# Designing a minibinder against a MerR-type HTH domain protein

This site mixes greasy side chains with charged and polar ones across several helices and loops. A binder has to cover the former without stranding the latter away from water or a partner. The target is an HTH merR-type domain-containing protein from Paenibacillus, and the binder is a 67-residue helical miniprotein.

Target sequence: MLSYILDGAASLLGLTPLELKQYLQDGDSIRHIAEHQGFSAAQFSEQLLEHISMTLKEAQTSGQITQRRHEDDLQLARQQIERLVDIHEDQEF

Starting binder: MRRLLRRLRRFLRRFTGRSIPDRDDDEAIDRGERAYRRARAAGASPEEAARRAEDAAILTIFLTGPD

Predicted complex (target, then binder):
Amino acid sequence: MLSYILDGAASLLGLTPLELKQYLQDGDSIRHIAEHQGFSAAQFSEQLLEHISMTLKEAQTSGQITQRRHEDDLQLARQQIERLVDIHEDQEF
Amino acid sequence: MRRLLRRLRRFLRRFTGRSIPDRDDDEAIDRGERAYRRARAAGASPEEAARRAEDAAILTIFLTGPD
């Protein structure tokens, strides 16, 4: 599920996953990068959740995950997306 | 600290889909524990420090995740 989030965020931002990881290593959050590109906070989170929902549906349809895992991962993503896009490394330490 | 480690393992299991840490998550847990200790030393509540530990663990997985 975390790889879906990272890949989805990179896709929406027009970055490779490696480029997104570089920004995260520099102390940025996904939210800050998205805002720099003109997304509103709610707009980005909503689009990322929709992207994740479609990715999970495709994975279930192809047999890569069970229906239970799809439902659990989507619920987790909905509950945690705002927290996840705000994650960043502490700059002082 | 046993409660923190159990919380972190349960939290990561939900995100990774693994039933138990296979030592692949050891770096994430270690960085989470360090983040907890830093937050507590800085005056954060146990609950706030635990949330920062979870964030650090997830970030570690993002940065060290497979391919």
């Amino acid at each position: 599920m975390l790889s879906y989030i990272l890949d989805g965020a990179a896709s929406l931002l027009g970055l490779t996953p490696l480029e997104l990881k570089q920004y995260l290593q520099d102390g940025d959050s996904i939210r800050h990068i998205a805002e720099h590109q003109g997304f509103s906070a709610a707009q980005f989170s909503e689009q990322l959740l929709e992207h994740i929902s479609m990715t999970l549906k495709e994975a279930q349809t192809s047999g890569q995950i069970t229906q239970r895992r799809h439902e659990d991962d989507l619920q987790l993503a909905r509950q945690q997306i705002e927290r996840l896009v705000d994650i960043h490394e502490d700059q002082e330490f | 600290m046993r409660r923190l480690l159990r919380r972190l393992r349960r939290f990561l299991r939900r995100f990774t889909g693994r039933s138990i840490p296979d030592r692949d998550d050891d770096e994430a847990i270690d960085r989470g524990e360090r983040a907890y200790r830093r937050a507590r030393a800085a005056g954060a509540s146990p609950e706030e420090a635990a949330r920062r530990a979870e964030d650090a663990a997830i970030l570690t997985i993002f940065l060290t995740g497979p391919d």

All structures and outcomes here are unverified model predictions, not measurements. Each candidate is built from and compared with the reference, the best design so far. Mutations are always in the binder.

## F15L, F62M and T64I

This candidate models F15L, F62M and T64I, which together appear to enhance binding. On the first helix, Leu15 keeps the target's Met1, Leu76 and Gln80, gives up Leu84, and makes a backbone hydrogen bond with Leu2. On the third, Met62 keeps target Leu2 and Leu6, while Ile64 grazes Lys21. Slimmer hydrophobes may fit better than rings, though credit cannot be divided. This becomes the reference.

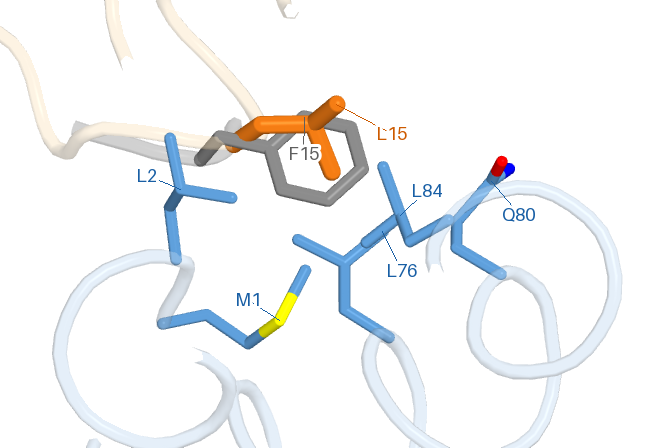
F15L beside target Met1, Leu2, Leu76, Gln80 and Leu84, with the old side chain gray, the new one orange and target residues blue. Dashes in these pictures mark polar contacts in a single prediction; a bond that most other predictions lack is treated as absent in the text.

## L15M and L63F

For L15M with L63F, the predicted effect is unfavorable. Met15 adds target Leu84, and Phe63, on the third helix, meets target Leu24 and Gln25 as leucine does. Nothing is lost, so the contacts do not explain the decline.

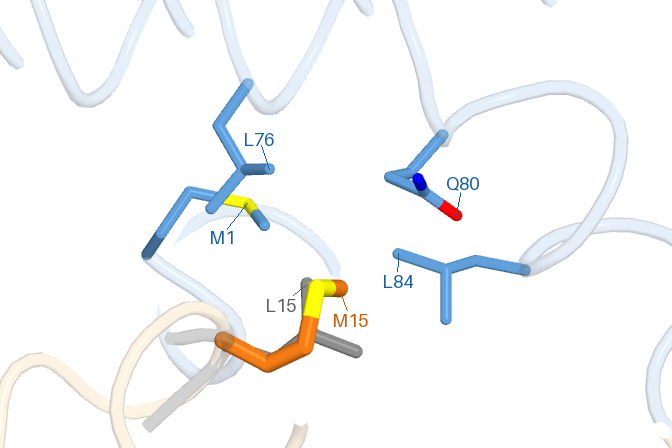
L15M with target Met1, Leu76, Gln80 and Leu84.

## D55I

D55I is likely a major setback. Asp55, on the third helix, forms a salt bridge with target Arg83 and rests against Ile87. With isoleucine, the model cannot place the binder reliably, suggesting that a hydrophobe cannot replace the charge pair.

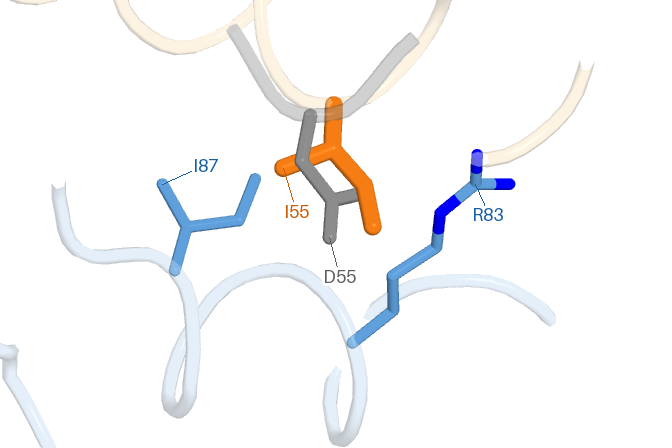
D55I with target Arg83 and Ile87.

## F11N, R14L and R51Y

With F11N, R14L and R51Y, the predicted outcome is essentially no change. On the first helix, Asn11 loses phenylalanine's contact with target Arg83, and Leu14 only brushes Leu76. Tyr51, on the third, keeps the backbone hydrogen bond to Arg83 and removes a nearby positive charge. Gains and losses may cancel, and the reference stays.

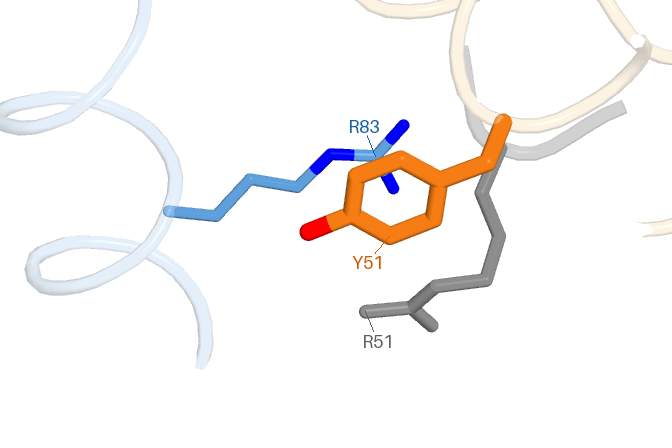
R51Y with target Arg83.

## E54S and D55G

The E54S and D55G variant is predicted to perform far worse than the reference. Both salt bridges from the third helix to target Arg83 are removed, and no dependable complex emerges. Glycine may also loosen the helix.

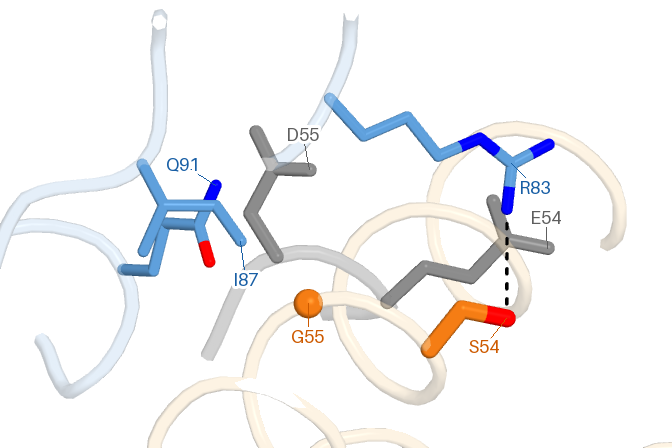
D55G and E54S with target Arg83, Ile87 and Gln91.

## F11L, R14M and R51I

Modeled together, F11L, R14M and R51I appear to leave binding unaffected. Leu11 loses target Arg83, Met14 keeps Leu76, and Ile51 sheds both the like charge and the hydrogen bond at Arg83. These positions again seem tolerant, and the reference is unchanged.

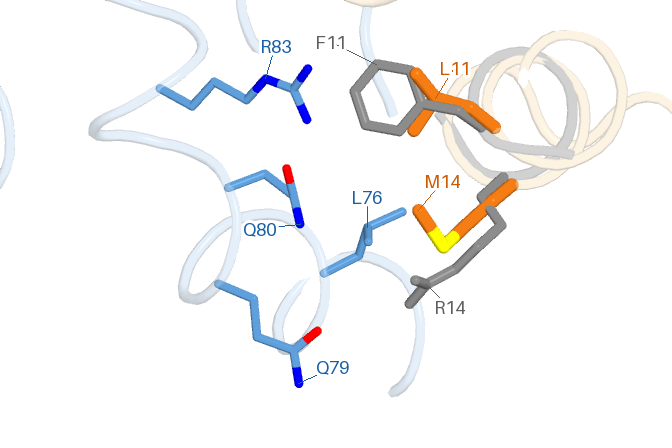
R14M and F11L with target Leu76, Gln79, Gln80 and Arg83.

## L15R, L59Q and L63R

The computed effect of L15R, L59Q and L63R is strongly unfavorable. The leucines cover three target patches: Met1 and Leu76, the Ile87 to Glu89 loop, and Leu24 and Gln25. The model finds no trustworthy placement with polar replacements, plausibly because burying them costs too much.

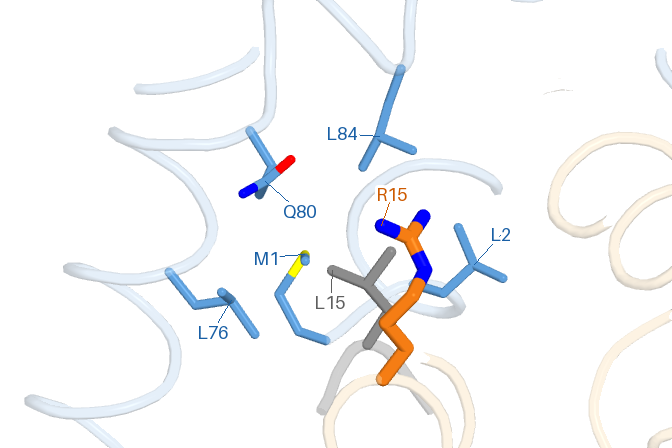
L15R, laid onto the earlier design's pose, with target Met1, Leu2, Leu76, Gln80 and Leu84.

## L63I

L63I is likely an improvement. Ile63 keeps target Leu24 and Gln25, and binder Met62 now reaches Leu24 too, although Ile58 loses target Ile87. Branching nearer the backbone may let this end of the helix settle more snugly. This is the new reference.

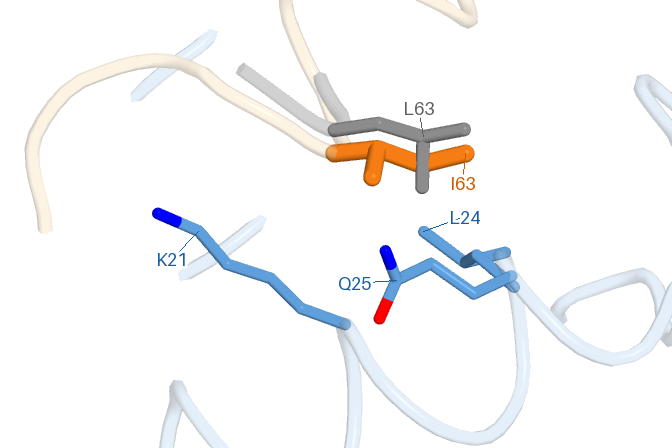
L63I with target Lys21, Leu24 and Gln25.

## E54D and L59I

After E54D and L59I, the expected outcome is a steep decline. The shorter Asp54 still pairs with target Arg83, but binder Phe11 loses that arginine. Ile59 trades target His88 for Leu24. Both mutations preserve chemistry, so altered reach or shape is a plausible cause.

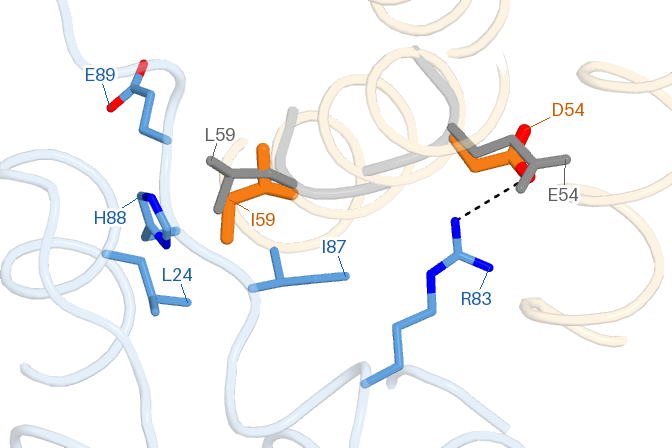
L59I and E54D with target Leu24, Arg83, Ile87, His88 and Glu89.

## L15E and P66D

The L15E and P66D variant is predicted to fall far below the reference. Glu15 touches only target Gln80, abandoning Met1, Leu76, Leu84 and the backbone bond to Leu2. In the tail, Asp66 loses proline's slight contact with target Lys21. A carboxylate probably suits the greasy patch poorly, though it is not tested alone.

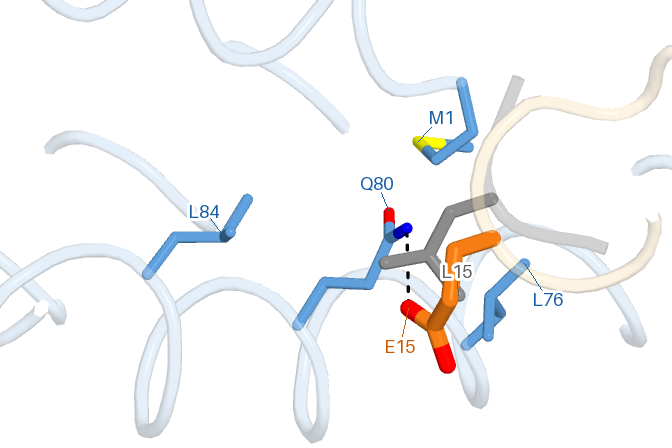
L15E with target Met1, Leu76, Gln80 and Leu84.

## R14H, M62L and P66S

As modeled, R14H, M62L and P66S appear to impair binding severely. His14 keeps target Leu76 but loses a hydrogen bond to Gln79. Leu62 only skims the Leu2, Leu6 and Leu24 patch that methionine covers, and Ser66 has no lasting contact. Methionine's flexible reach may matter, but any of the three could contribute.

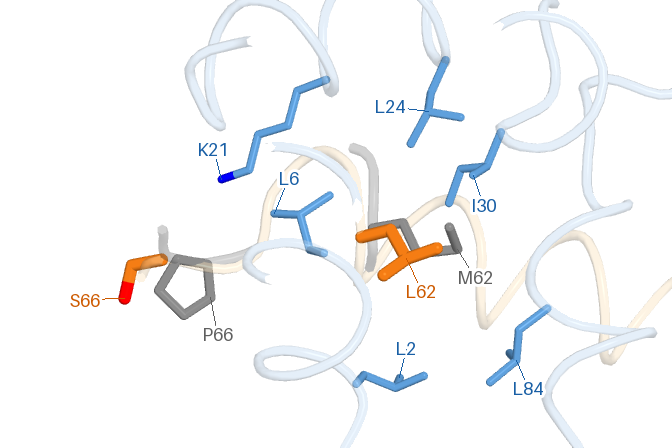
M62L and P66S with target Leu2, Leu6, Lys21, Leu24, Ile30 and Leu84.

## I58M, I63V and D67E

For I58M, I63V and D67E, the predicted effect is highly unfavorable. Met58, on the third helix, swaps target Leu2 for Ile87, while Val63 retains Leu24 and Gln25. Glu67 loses target Pro17 and the Lys21 salt bridge, and binder Gly65 loses its bond to Lys21. The tail seems to come loose.

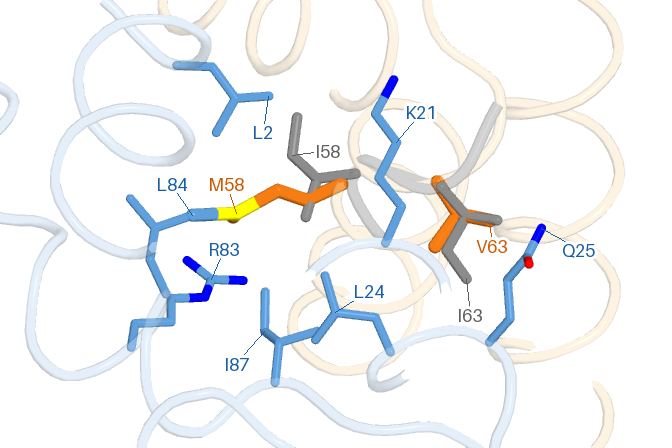
I58M and I63V with target Leu2, Lys21, Leu24, Gln25, Arg83, Leu84 and Ile87.

## D55Q and G65D

D55Q with G65D is likely a large setback. Neutral Gln55 keeps target Ile87 but forfeits the Arg83 salt bridge, while Asp65 retains the tail's backbone hydrogen bond to Lys21. The lost charge pair is a suspect, but this candidate cannot separate the two mutations.

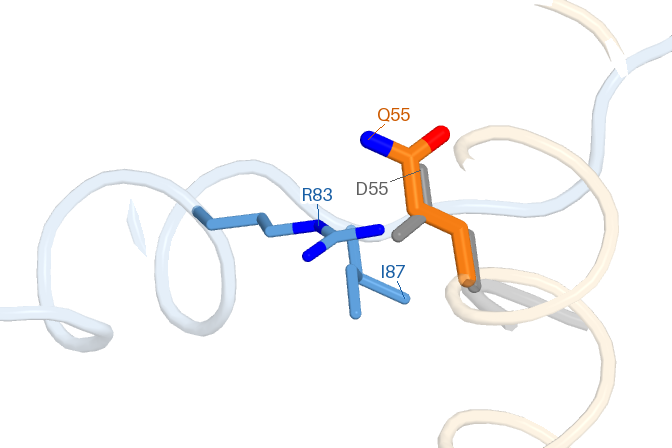
D55Q with target Arg83 and Ile87.

## L15F

Restoring the starting residue with L15F brings a predicted decline. Phe15 keeps leucine's partners and adds target Gln80, while binder Ile58 shifts from target Leu84 to Ile87. The ring may displace its neighbors, so touching more need not mean fitting better.

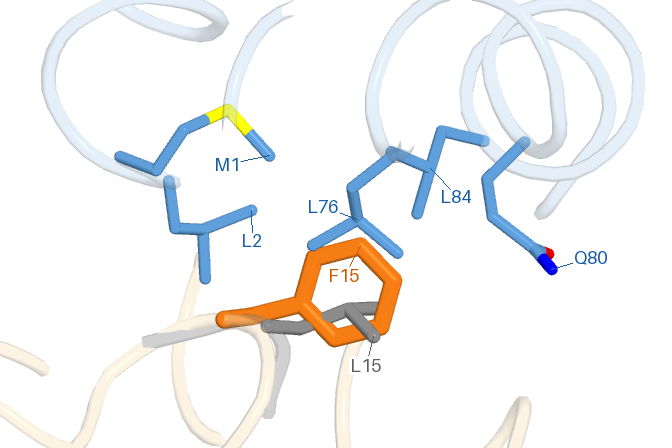
L15F with target Met1, Leu2, Leu76, Gln80 and Leu84.

## G65D

The G65D variant is expected to do far worse than the reference. The backbone hydrogen bond to target Lys21 survives, so contacts offer no explanation. The tail may need a backbone shape that glycine adopts easily. This mutation alone could account for the earlier result with D55Q.

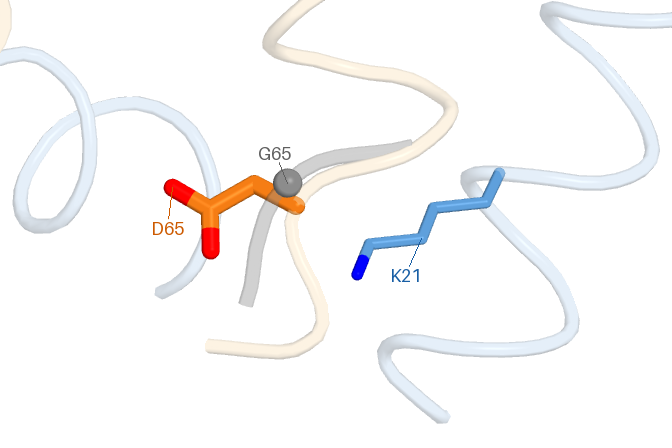
G65D with target Lys21.

## D67S

In the model, D67S appears to leave binding about the same. Ser67 stays against target Pro17 and replaces the Lys21 salt bridge with a hydrogen bond. A short polar group seems sufficient, and the reference keeps Asp67.

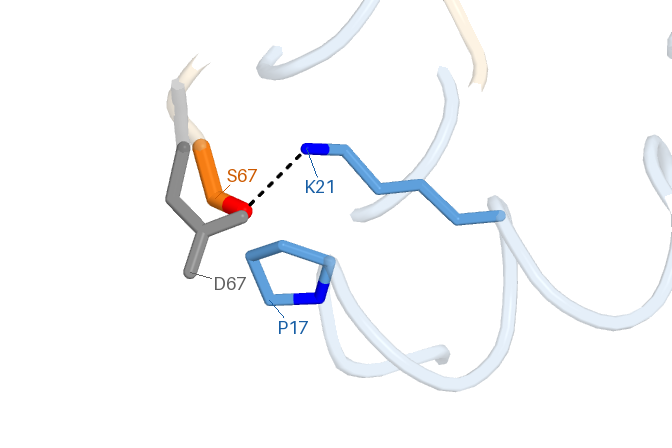
D67S with target Pro17 and Lys21.

## F11W, R38L and E54D

The computed effect of F11W, R38L and E54D is sharply unfavorable, and the binder's placement becomes uncertain. Arg38, on the second helix, has no stable target contact to lose. Phe11 and Glu54 both meet target Arg83, so a bulkier ring and a shorter acid may disturb its surroundings.

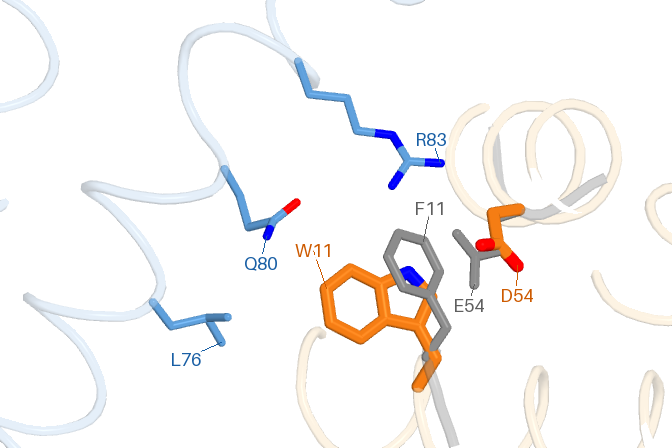
F11W and E54D with target Leu76, Gln80 and Arg83.

## E54Q

E54Q is likely a setback. Gln54 hydrogen-bonds to target Arg83 in place of the salt bridge, and binder Phe11 loses contact with that arginine. Since size hardly changes, the charge itself probably helps.

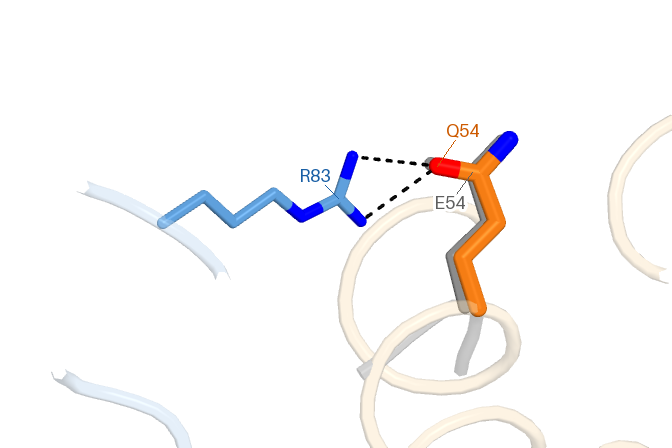
E54Q with target Arg83.

## T16V and R52H

With T16V and R52H, the predicted outcome is an improvement. Val16, on the first helix, lightly touches target Met1 and Leu2, where threonine rests on Leu2. His52, on the third, grazes target Asp90 as arginine does. These faint contacts do not explain the gain, but both mutations are kept.

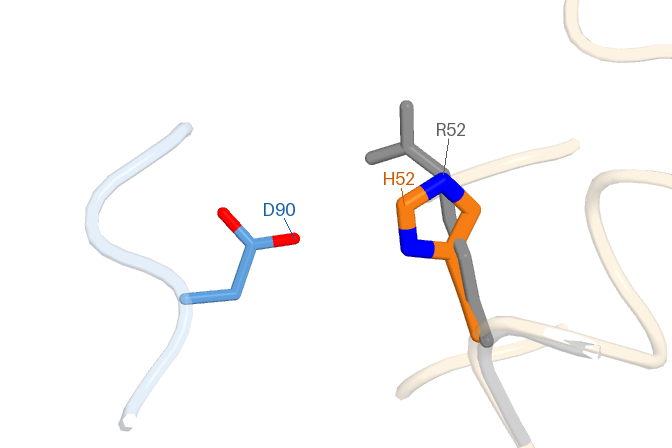
R52H with target Asp90.

## The final design

The best design overall carries F15L, T16V, R52H, F62M, L63I and T64I. It has a confidently modeled interface and is predicted to bind far better than the starting design.

Final binder: MRRLLRRLRRFLRRLVGRSIPDRDDDEAIDRGERAYRRARAAGASPEEAARHAEDAAILTIMIIGPD

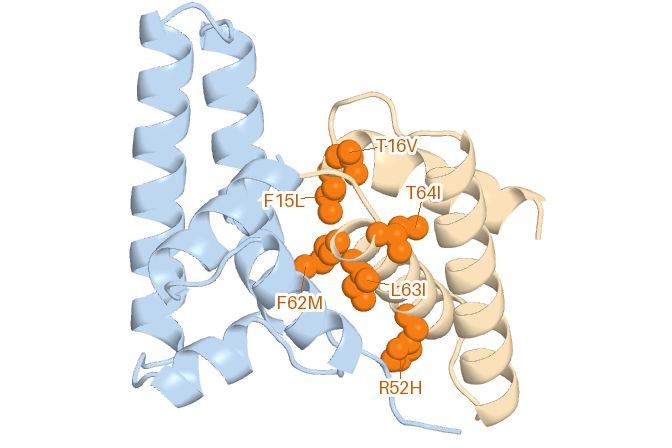
The final complex, with the target pale blue, the binder pale orange and side chains that differ from the start as orange spheres.

## What this target wants

The predictions favor two acids facing target Arg83: binder Glu54 and Asp55. Every candidate that changes either fares worse, including those that merely shorten Glu54, though that mutation is never isolated.

Around this charge pair, they favor well-fitted aliphatic side chains. Binder Leu15 sits against target Met1 and Leu84, and Ile63 against Leu24 and Gln25; single mutations support both choices. Evidence from combinations supports Ile58 against target Leu2 and Leu84, Leu59 along the Ile87 to Glu89 loop, and Met62 across Leu2, Leu6 and Leu24.

In the binder's tail, the model prefers Gly65 and accepts aspartate or serine at 67 beside target Lys21. Positions 11, 14 and 51 tolerate some joint replacements. The predictions argue against phenylalanine at 15, aspartate at 65, loss of either acid at 54 and 55, and charged or polar groups on the hydrophobic patches.